The target is the bacterial UPF0235 protein D0433_08540.

Target sequence: MSGKYIAVYVHPRARQRRIALRGENRYEVWVPEAPADGAANKAVQRLLAEALTVAPSRLALIRGHTSRKKVFQLMSA

Starting antibody Fv (heavy chain H: and light chain L:, each numbered sequentially): VH: QVQLQQSGPELVKPGASVKMSCKASGYDITGYSIGWVKQRTGQGLEWIGEIAPKLNRAYYNEKFKDKATLTADKSSNTAYMQLSSLTSEDSAVYFCARYYISFDRSEFYWGQGTTVTVSS VL: DIELTQSPASLSASVGETVTITCRASGNIDDNLAWYQQKQGKSPQLLVYKASNLADGVPSRFSGSGSGTQYSLKINSLQPEDFGSYYCQHLYGEPPFTFGGGTKLEIK

Modelled complex:
Amino acid sequence: MSGKYIAVYVHPRARQRRIALRGENRYEVWVPEAPADGAANKAVQRLLAEALTVAPSRLALIRGHTSRKKVFQLMSA
Amino acid sequence: QVQLQQSGPELVKPGASVKMSCKASGYDITGYSIGWVKQRTGQGLEWIGEIAPKLNRAYYNEKFKDKATLTADKSSNTAYMQLSSLTSEDSAVYFCARYYISFDRSEFYWGQGTTVTVSS
Amino acid sequence: DIELTQSPASLSASVGETVTITCRASGNIDDNLAWYQQKQGKSPQLLVYKASNLADGVPSRFSGSGSGTQYSLKINSLQPEDFGSYYCQHLYGEPPFTFGGGTKLEIK
Repeated sequence: MSGKYIAVYVHPRARQRRIALRGENRYEVWVPEAPADGAANKAVQRLLAEALTVAPSRLALIRGHTSRKKVFQLMSA
Repeated sequence: QVQLQQSGPELVKPGASVKMSCKASGYDITGYSIGWVKQRTGQGLEWIGEIAPKLNRAYYNEKFKDKATLTADKSSNTAYMQLSSLTSEDSAVYFCARYYISFDRSEFYWGQGTTVTVSS
Repeated sequence: DIELTQSPASLSASVGETVTITCRASGNIDDNLAWYQQKQGKSPQLLVYKASNLADGVPSRFSGSGSGTQYSLKINSLQPEDFGSYYCQHLYGEPPFTFGGGTKLEIK
């Protein structure tokens, strides 16, 4: 199960926090945080963790730190 | 092969509730959000809301938040919409749809529609 | 909410003519616009996605164009099977993902 990858398309500066399913391991996410300097990235991680019912520390952003198209890795124990 | 098969027509009285179904085949509904659309006879299309079945989260057009309730059942691969406190304004065809705006393309699948007729 | 103003509301044209239907958004939708054809009594059928991409199986006489807030659907060399209703829908940003008011295309 190592290396499970989750693709996320992010809409920063959204009016409300929202998440939608766009396929297996594919999500579209809206967060009110600004796109700069990791604020949106942290908000996306937390929302995705909540939706997947995992601790946020199990989700590592591995691609797209400055892009709307992001990839997270779900780390197993 | 992706198909959305909706339940049959409903004839109901004012003040009642109705629950319609949208059964998915050719894919697992937990992988995609499903939207719902209203069309009154001879009129345009209105977006009602969508549900993310895996996440048990529904999002509504403000106009419909006190009218419609969206649910899904993973074991039967079926999404549902319940309409409450029916009036003649609720007489319409209701569509379920799976739409997806990907990074490179969009995919759209529509059910055949469920006709609801509200009459005294 | 983003509103879509679709025009004309109705249109009569002859087989072989070229027609254009327009859809104006109240705010930028960044090409996130779909066009649908709907025959009476049927569900909508996708014609164009992302403003200008033809859906699979759609004849090349259909084309979508535009950007920002202004979008168009063009039908070249109108065929008898093209009459029906046409709708635009935006899929941009936050819901609701609203539709245009529709265009009823009738054969003269």

All structures and binding effects here are computed predictions, not measurements.

Q: Is binding to the target preserved in the variant with H:A52L and H:Y59D?

A: No, it is predicted to be reduced. Both positions lie in CDR-H2, facing a target strand. H:A52 rests against target L21, while H:Y59 packs against R18 and hydrogen-bonds to the I19 backbone. The variant has no reliable pose. Leucine may crowd L21 and aspartate may be too short to replace tyrosine, but their effects cannot be separated.

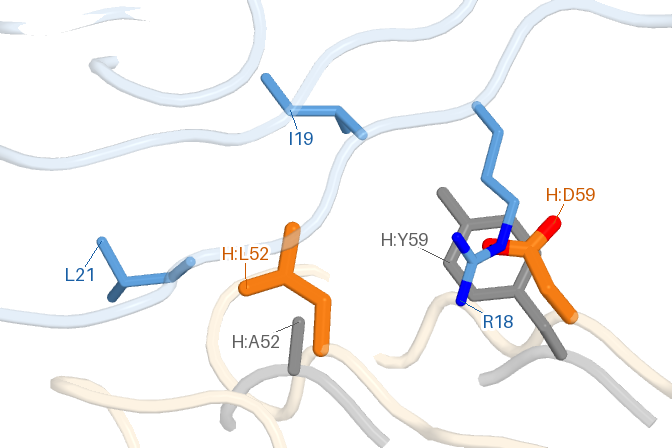
H:A52L and H:Y59D near target R18, I19 and L21, with old side chains gray, new ones orange and target residues blue. These views use one predicted model apiece and draw its polar contacts as dashes; some don't hold up in repeat predictions, and the text doesn't count them.

Q: What would you expect if H:S102T were applied to the binder?

A: Expect stronger binding, probably. In CDR-H3, serine makes no lasting contact, whereas threonine grazes target R22 and E28. New packing forms between H:F103 and R22, H:R105 and R26, and L:P95 and target W30, although H:E50 loses its salt bridge to R18. The added methyl may help settle the loop. This variant becomes the parent sequence.

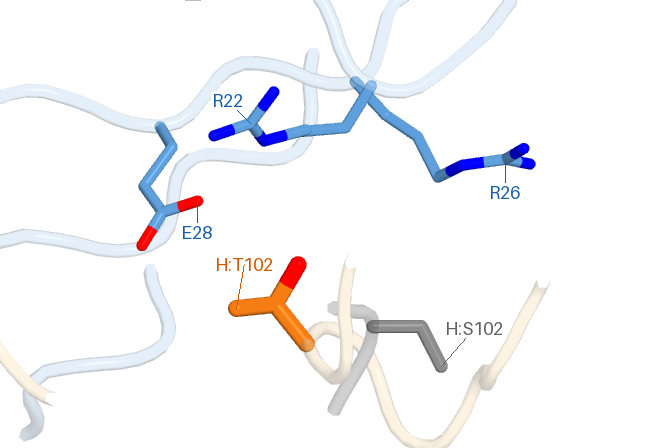
H:S102T with target R22, R26 and E28.

Q: Would H:Y59K with H:Y100W likely compromise the binder's hold on the target?

A: Yes, the predicted hold is far weaker. H:Y100, in CDR-H3, lies against target R22 and hydrogen-bonds to its backbone, much as H:Y59 engages R18 and I19. With both replaced, no dependable pose emerges. Lysine could repel R18, and tryptophan is bulkier and lacks the hydroxyl; either might be responsible.

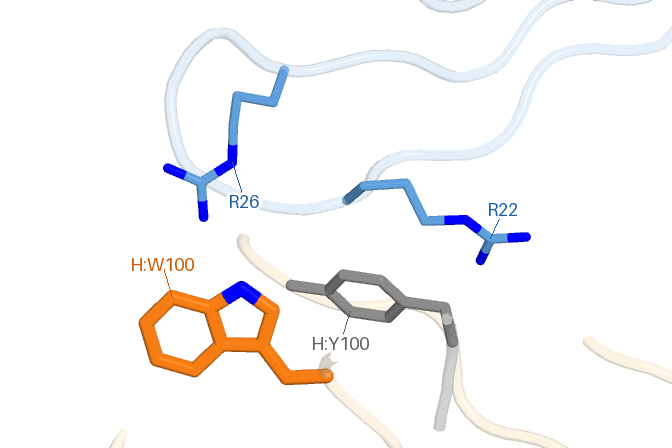
H:Y100W, with the variant laid onto the earlier design's pose, beside target R22 and R26.

Q: Tighter or looser binding after H:T102A?

A: Looser, by prediction. Alanine gives up threonine's light contact with target R22 and E28, and H:R105 stops packing against R26. Since serine also falls short here, threonine's branched shape seems to matter more than a hydroxyl alone. The parent sequence keeps H:T102.

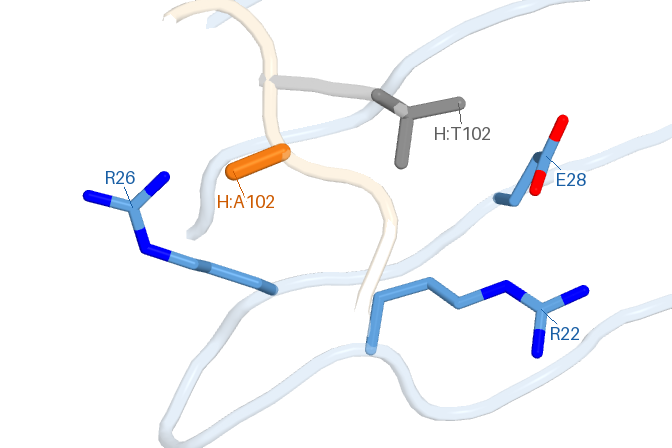
H:T102A with target R22, R26 and E28.

Q: Does the H:T30W variant preserve binding?

A: Predicted binding is preserved and greatly improved. Yet this CDR-H1 position only brushes target L21, as either threonine or tryptophan, so the contacts do not explain the gain. The large ring might stabilize the binder's own loop. H:W30 joins the parent sequence.

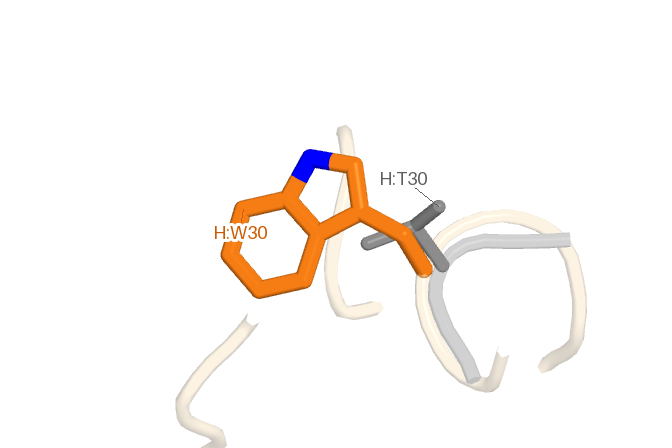
H:T30W, with no target residue close enough to be drawn.

Q: What would you expect from H:S33D together with H:P53M?

A: Expect much weaker binding. H:S33, in CDR-H1, makes two hydrogen bonds to the backbone of target L21, one through its own backbone. H:P53, in CDR-H2, skims the same leucine. The variant cannot be placed with confidence. Aspartate may bring an unpaired charge to the target backbone, and losing proline may loosen CDR-H2, but neither swap is tested alone.

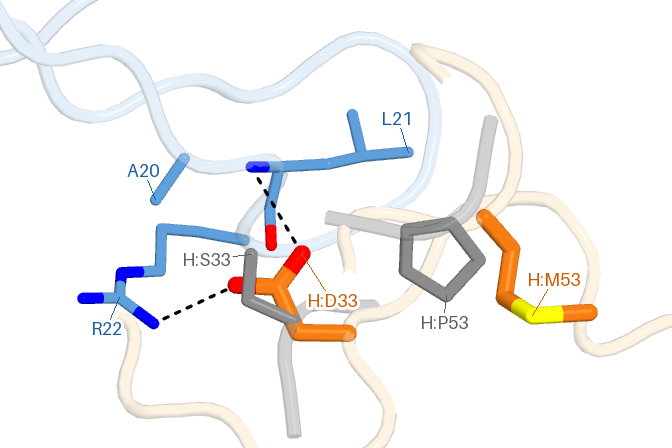
H:S33D and H:P53M near target A20, L21 and R22.

Q: Would H:G31E plus H:S106V likely compromise the hold?

A: Unlikely; the modelled hold tightens. In CDR-H1, glutamate keeps glycine's backbone-to-backbone hydrogen bond with target G23 and adds packing against it, with no salt bridge involved. Position H:106, in CDR-H3, stays out of steady contact as serine or valine. The new packing may help, but so might an indirect effect of valine. Both swaps enter the parent sequence.

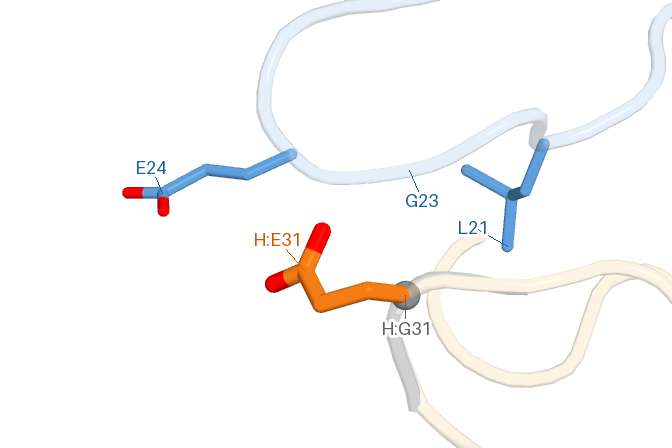
H:G31E with target L21, G23 and E24.

Q: Tighter or looser binding after H:S33E?

A: Far looser, in the prediction. The parent's two hydrogen bonds to the target L21 backbone give way to an uncertain pose. This time the serine swap accounts for the loss by itself. Serine probably fits a tight polar space that a longer, charged side chain cannot occupy.

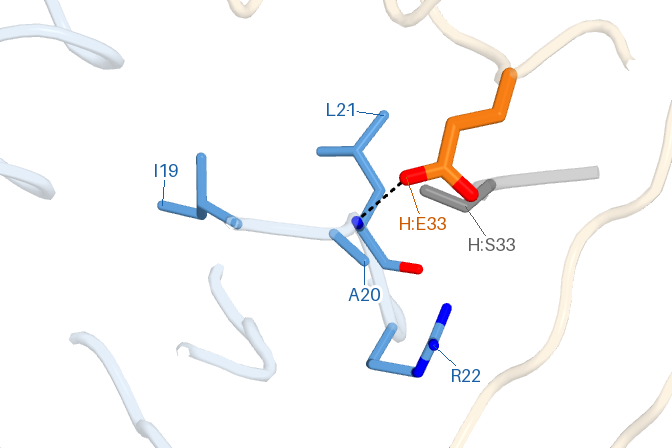
H:S33E with target I19, A20, L21 and R22.

Q: Is binding preserved in the H:S33R variant?

A: No, it is predicted to fall sharply. Again no trustworthy pose replaces serine's close pairing with target L21. Because both positive and negative side chains fare badly, the likelier problem is size or lost hydrogen-bond geometry, whatever the sign of the charge.

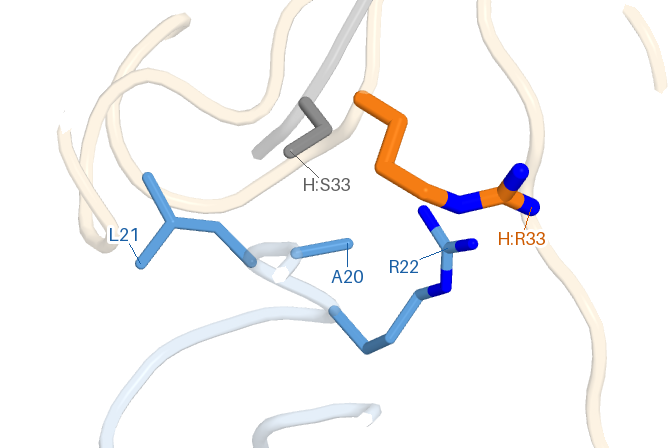
H:S33R, with the variant laid onto the earlier design's pose, near target A20, L21 and R22.

Q: What would you expect if H:Y59D and L:E94W were applied together?

A: Expect much weaker binding, most likely. H:D59 forms a salt bridge with target R18 but loses tyrosine's hydrogen bond to I19. In CDR-L3, L:E94 packs against target A14, R15 and W30, hydrogen-bonds to the R15 and Q16 backbones, and forms a salt bridge with R15. Tryptophan offers only packing, against target Q16, R18 and W30.

The pose also shifts. H:E31 lets go of G23, H:Y32 moves from R22 to E24, and like charges approach: H:K54 near target K4, and H:R57 near R18. One new salt bridge apparently cannot repay these losses, whichever swap drives them.

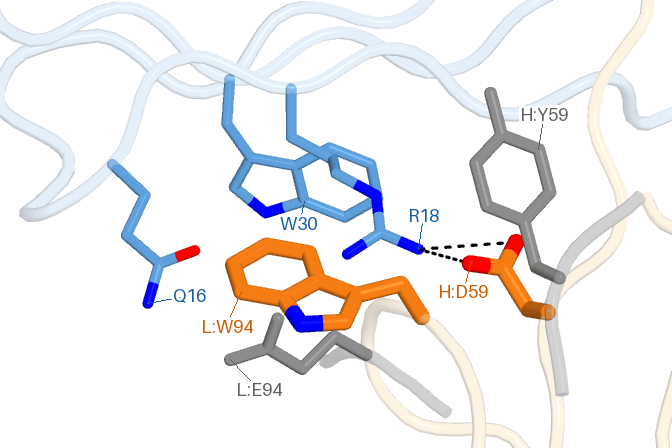
L:E94W and H:Y59D, with the old binder laid onto the new pose, near target Q16, R18 and W30.

Q: Would H:Y59F with H:F103I likely compromise the hold?

A: Yes, the computed hold weakens. H:F59 still packs against target R18 but has no hydroxyl for the I19 backbone. In CDR-H3, H:F103 spreads across target A7, V8, Y9, R22, R26 and Y27, whereas isoleucine makes no sustained contact. A broad ring seems to suit that strand surface, though either loss could explain the result.

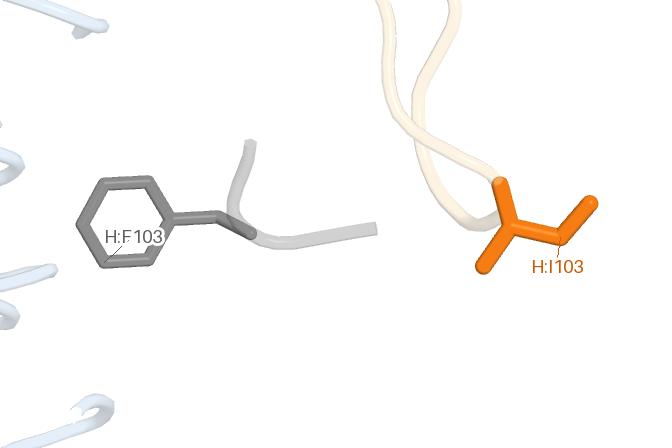
H:F103I, with the old binder laid onto the new pose and no target residue close enough to be drawn.

Q: Tighter or looser binding after H:A52G and L:E94Y?

A: Much looser, as modelled, with no convincing pose. Glycine removes the methyl that meets target L21 and adds flexibility. Tyrosine removes the charge that pairs L:E94 with R15 and may disturb its hydrogen bonds to that loop. Both aromatic replacements of L:E94 accompany large losses, but each comes with a second swap.

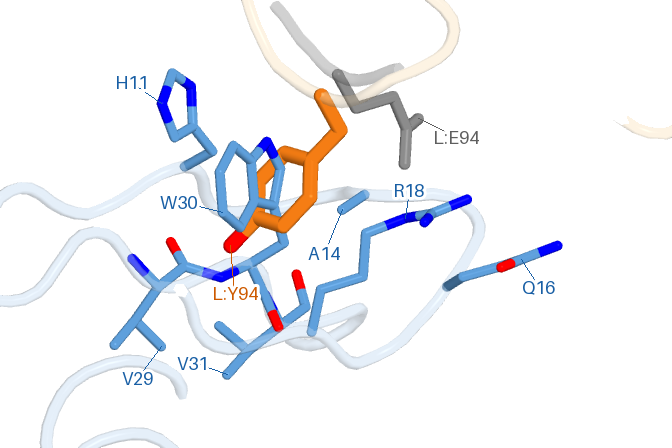
L:E94Y, with the variant laid onto the earlier design's pose, among target H11, A14, Q16, R18, V29, W30 and V31.

Q: Is binding preserved in the H:Y59T variant?

A: No, predicted binding is reduced. Threonine packs against target R18 and hydrogen-bonds to it, and H:E50 gains salt bridges to R18 and R22. However, the bond to the I19 backbone disappears, as does L:P95 packing against target W30. This single swap suggests that tyrosine's ring and long-reaching hydroxyl are worth more than extra charge pairs, consistent with every other variant at this position.

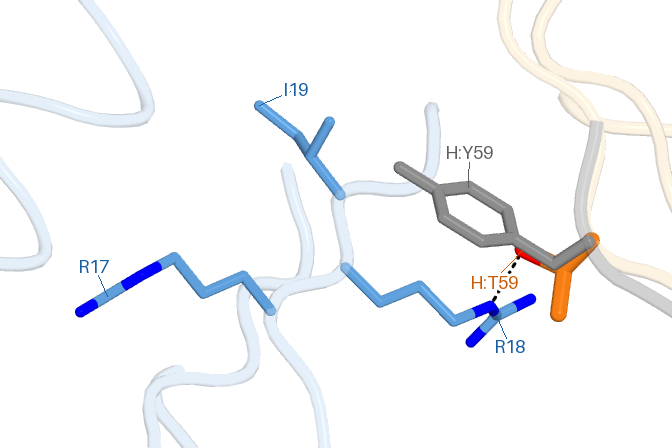
H:Y59T with target R17, R18 and I19.

Q: What would you expect from H:Y32L?

A: Expect far weaker binding. Leucine packs against target R22 and G23, as tyrosine does, but the surroundings change. H:E31 loses its hydrogen bond and packing with G23, while H:K54 loses its hydrogen bond to target Y27 and approaches the like-charged K4. The tyrosine probably positions CDR-H1 so that nearby contacts can form.

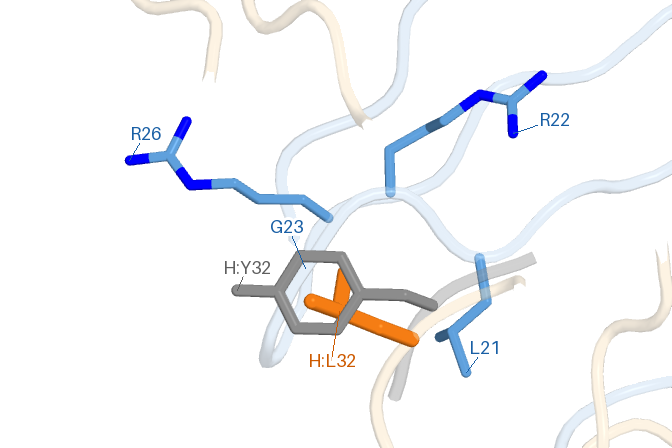
H:Y32L with target L21, R22, G23 and R26.

Q: Would H:S33V likely compromise the hold?

A: Yes, severely, according to the prediction. Serine's pairing with the target L21 backbone is again replaced by an unreliable pose. Valine is uncharged and only modestly larger, but it is branched and cannot hydrogen-bond through its side chain. Together with aspartate, glutamate and arginine, it points to a need for both small size and a hydroxyl.

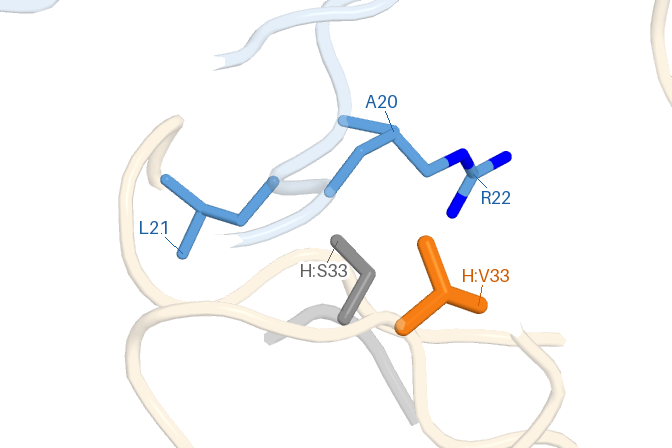
H:S33V, with the variant laid onto the earlier design's pose, near target A20, L21 and R22.

The best design carries H:T30W, H:G31E, H:S102T and H:S106V. It has a confidently modelled interface and is predicted to bind far better than the starting antibody.

Final sequence: VH: QVQLQQSGPELVKPGASVKMSCKASGYDIWEYSIGWVKQRTGQGLEWIGEIAPKLNRAYYNEKFKDKATLTADKSSNTAYMQLSSLTSEDSAVYFCARYYITFDRVEFYWGQGTTVTVSS VL: DIELTQSPASLSASVGETVTITCRASGNIDDNLAWYQQKQGKSPQLLVYKASNLADGVPSRFSGSGSGTQYSLKINSLQPEDFGSYYCQHLYGEPPFTFGGGTKLEIK

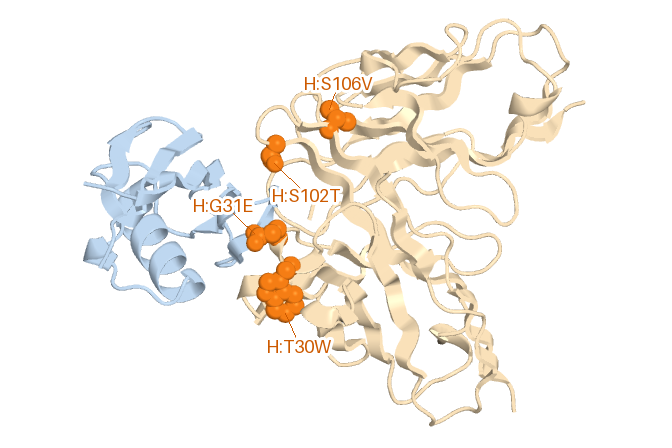
The whole final complex, with the target pale blue, the binder pale orange and side chains that differ from the start as orange spheres.

The predictions favor a binder that follows the target strand from R18 to G23 and hydrogen-bonds to its backbone: H:Y59 at I19, H:S33 at L21, H:Y100 at R22 and H:E31 at G23. Single swaps most directly support a small serine at H:33, tyrosines at H:32 and H:59, and threonine at H:102. Tryptophan at H:30 is strongly favored, for reasons the contacts leave open.

Paired swaps suggest, less firmly, keeping alanine at H:52 against L21, tyrosine at H:100, phenylalanine at H:103 across the strands, and glutamate at L:94 beside R15. Other contacts remain untested, including H:K54 with target Y27, H:L55 with I19 and L21, H:R57 with target E50, and L:G93 and L:P95 with target W30.

The predictions disfavor charge or added bulk at H:33, replacing the interface aromatics with smaller side chains, and trading backbone hydrogen bonds for salt bridges, even on this arginine-rich surface.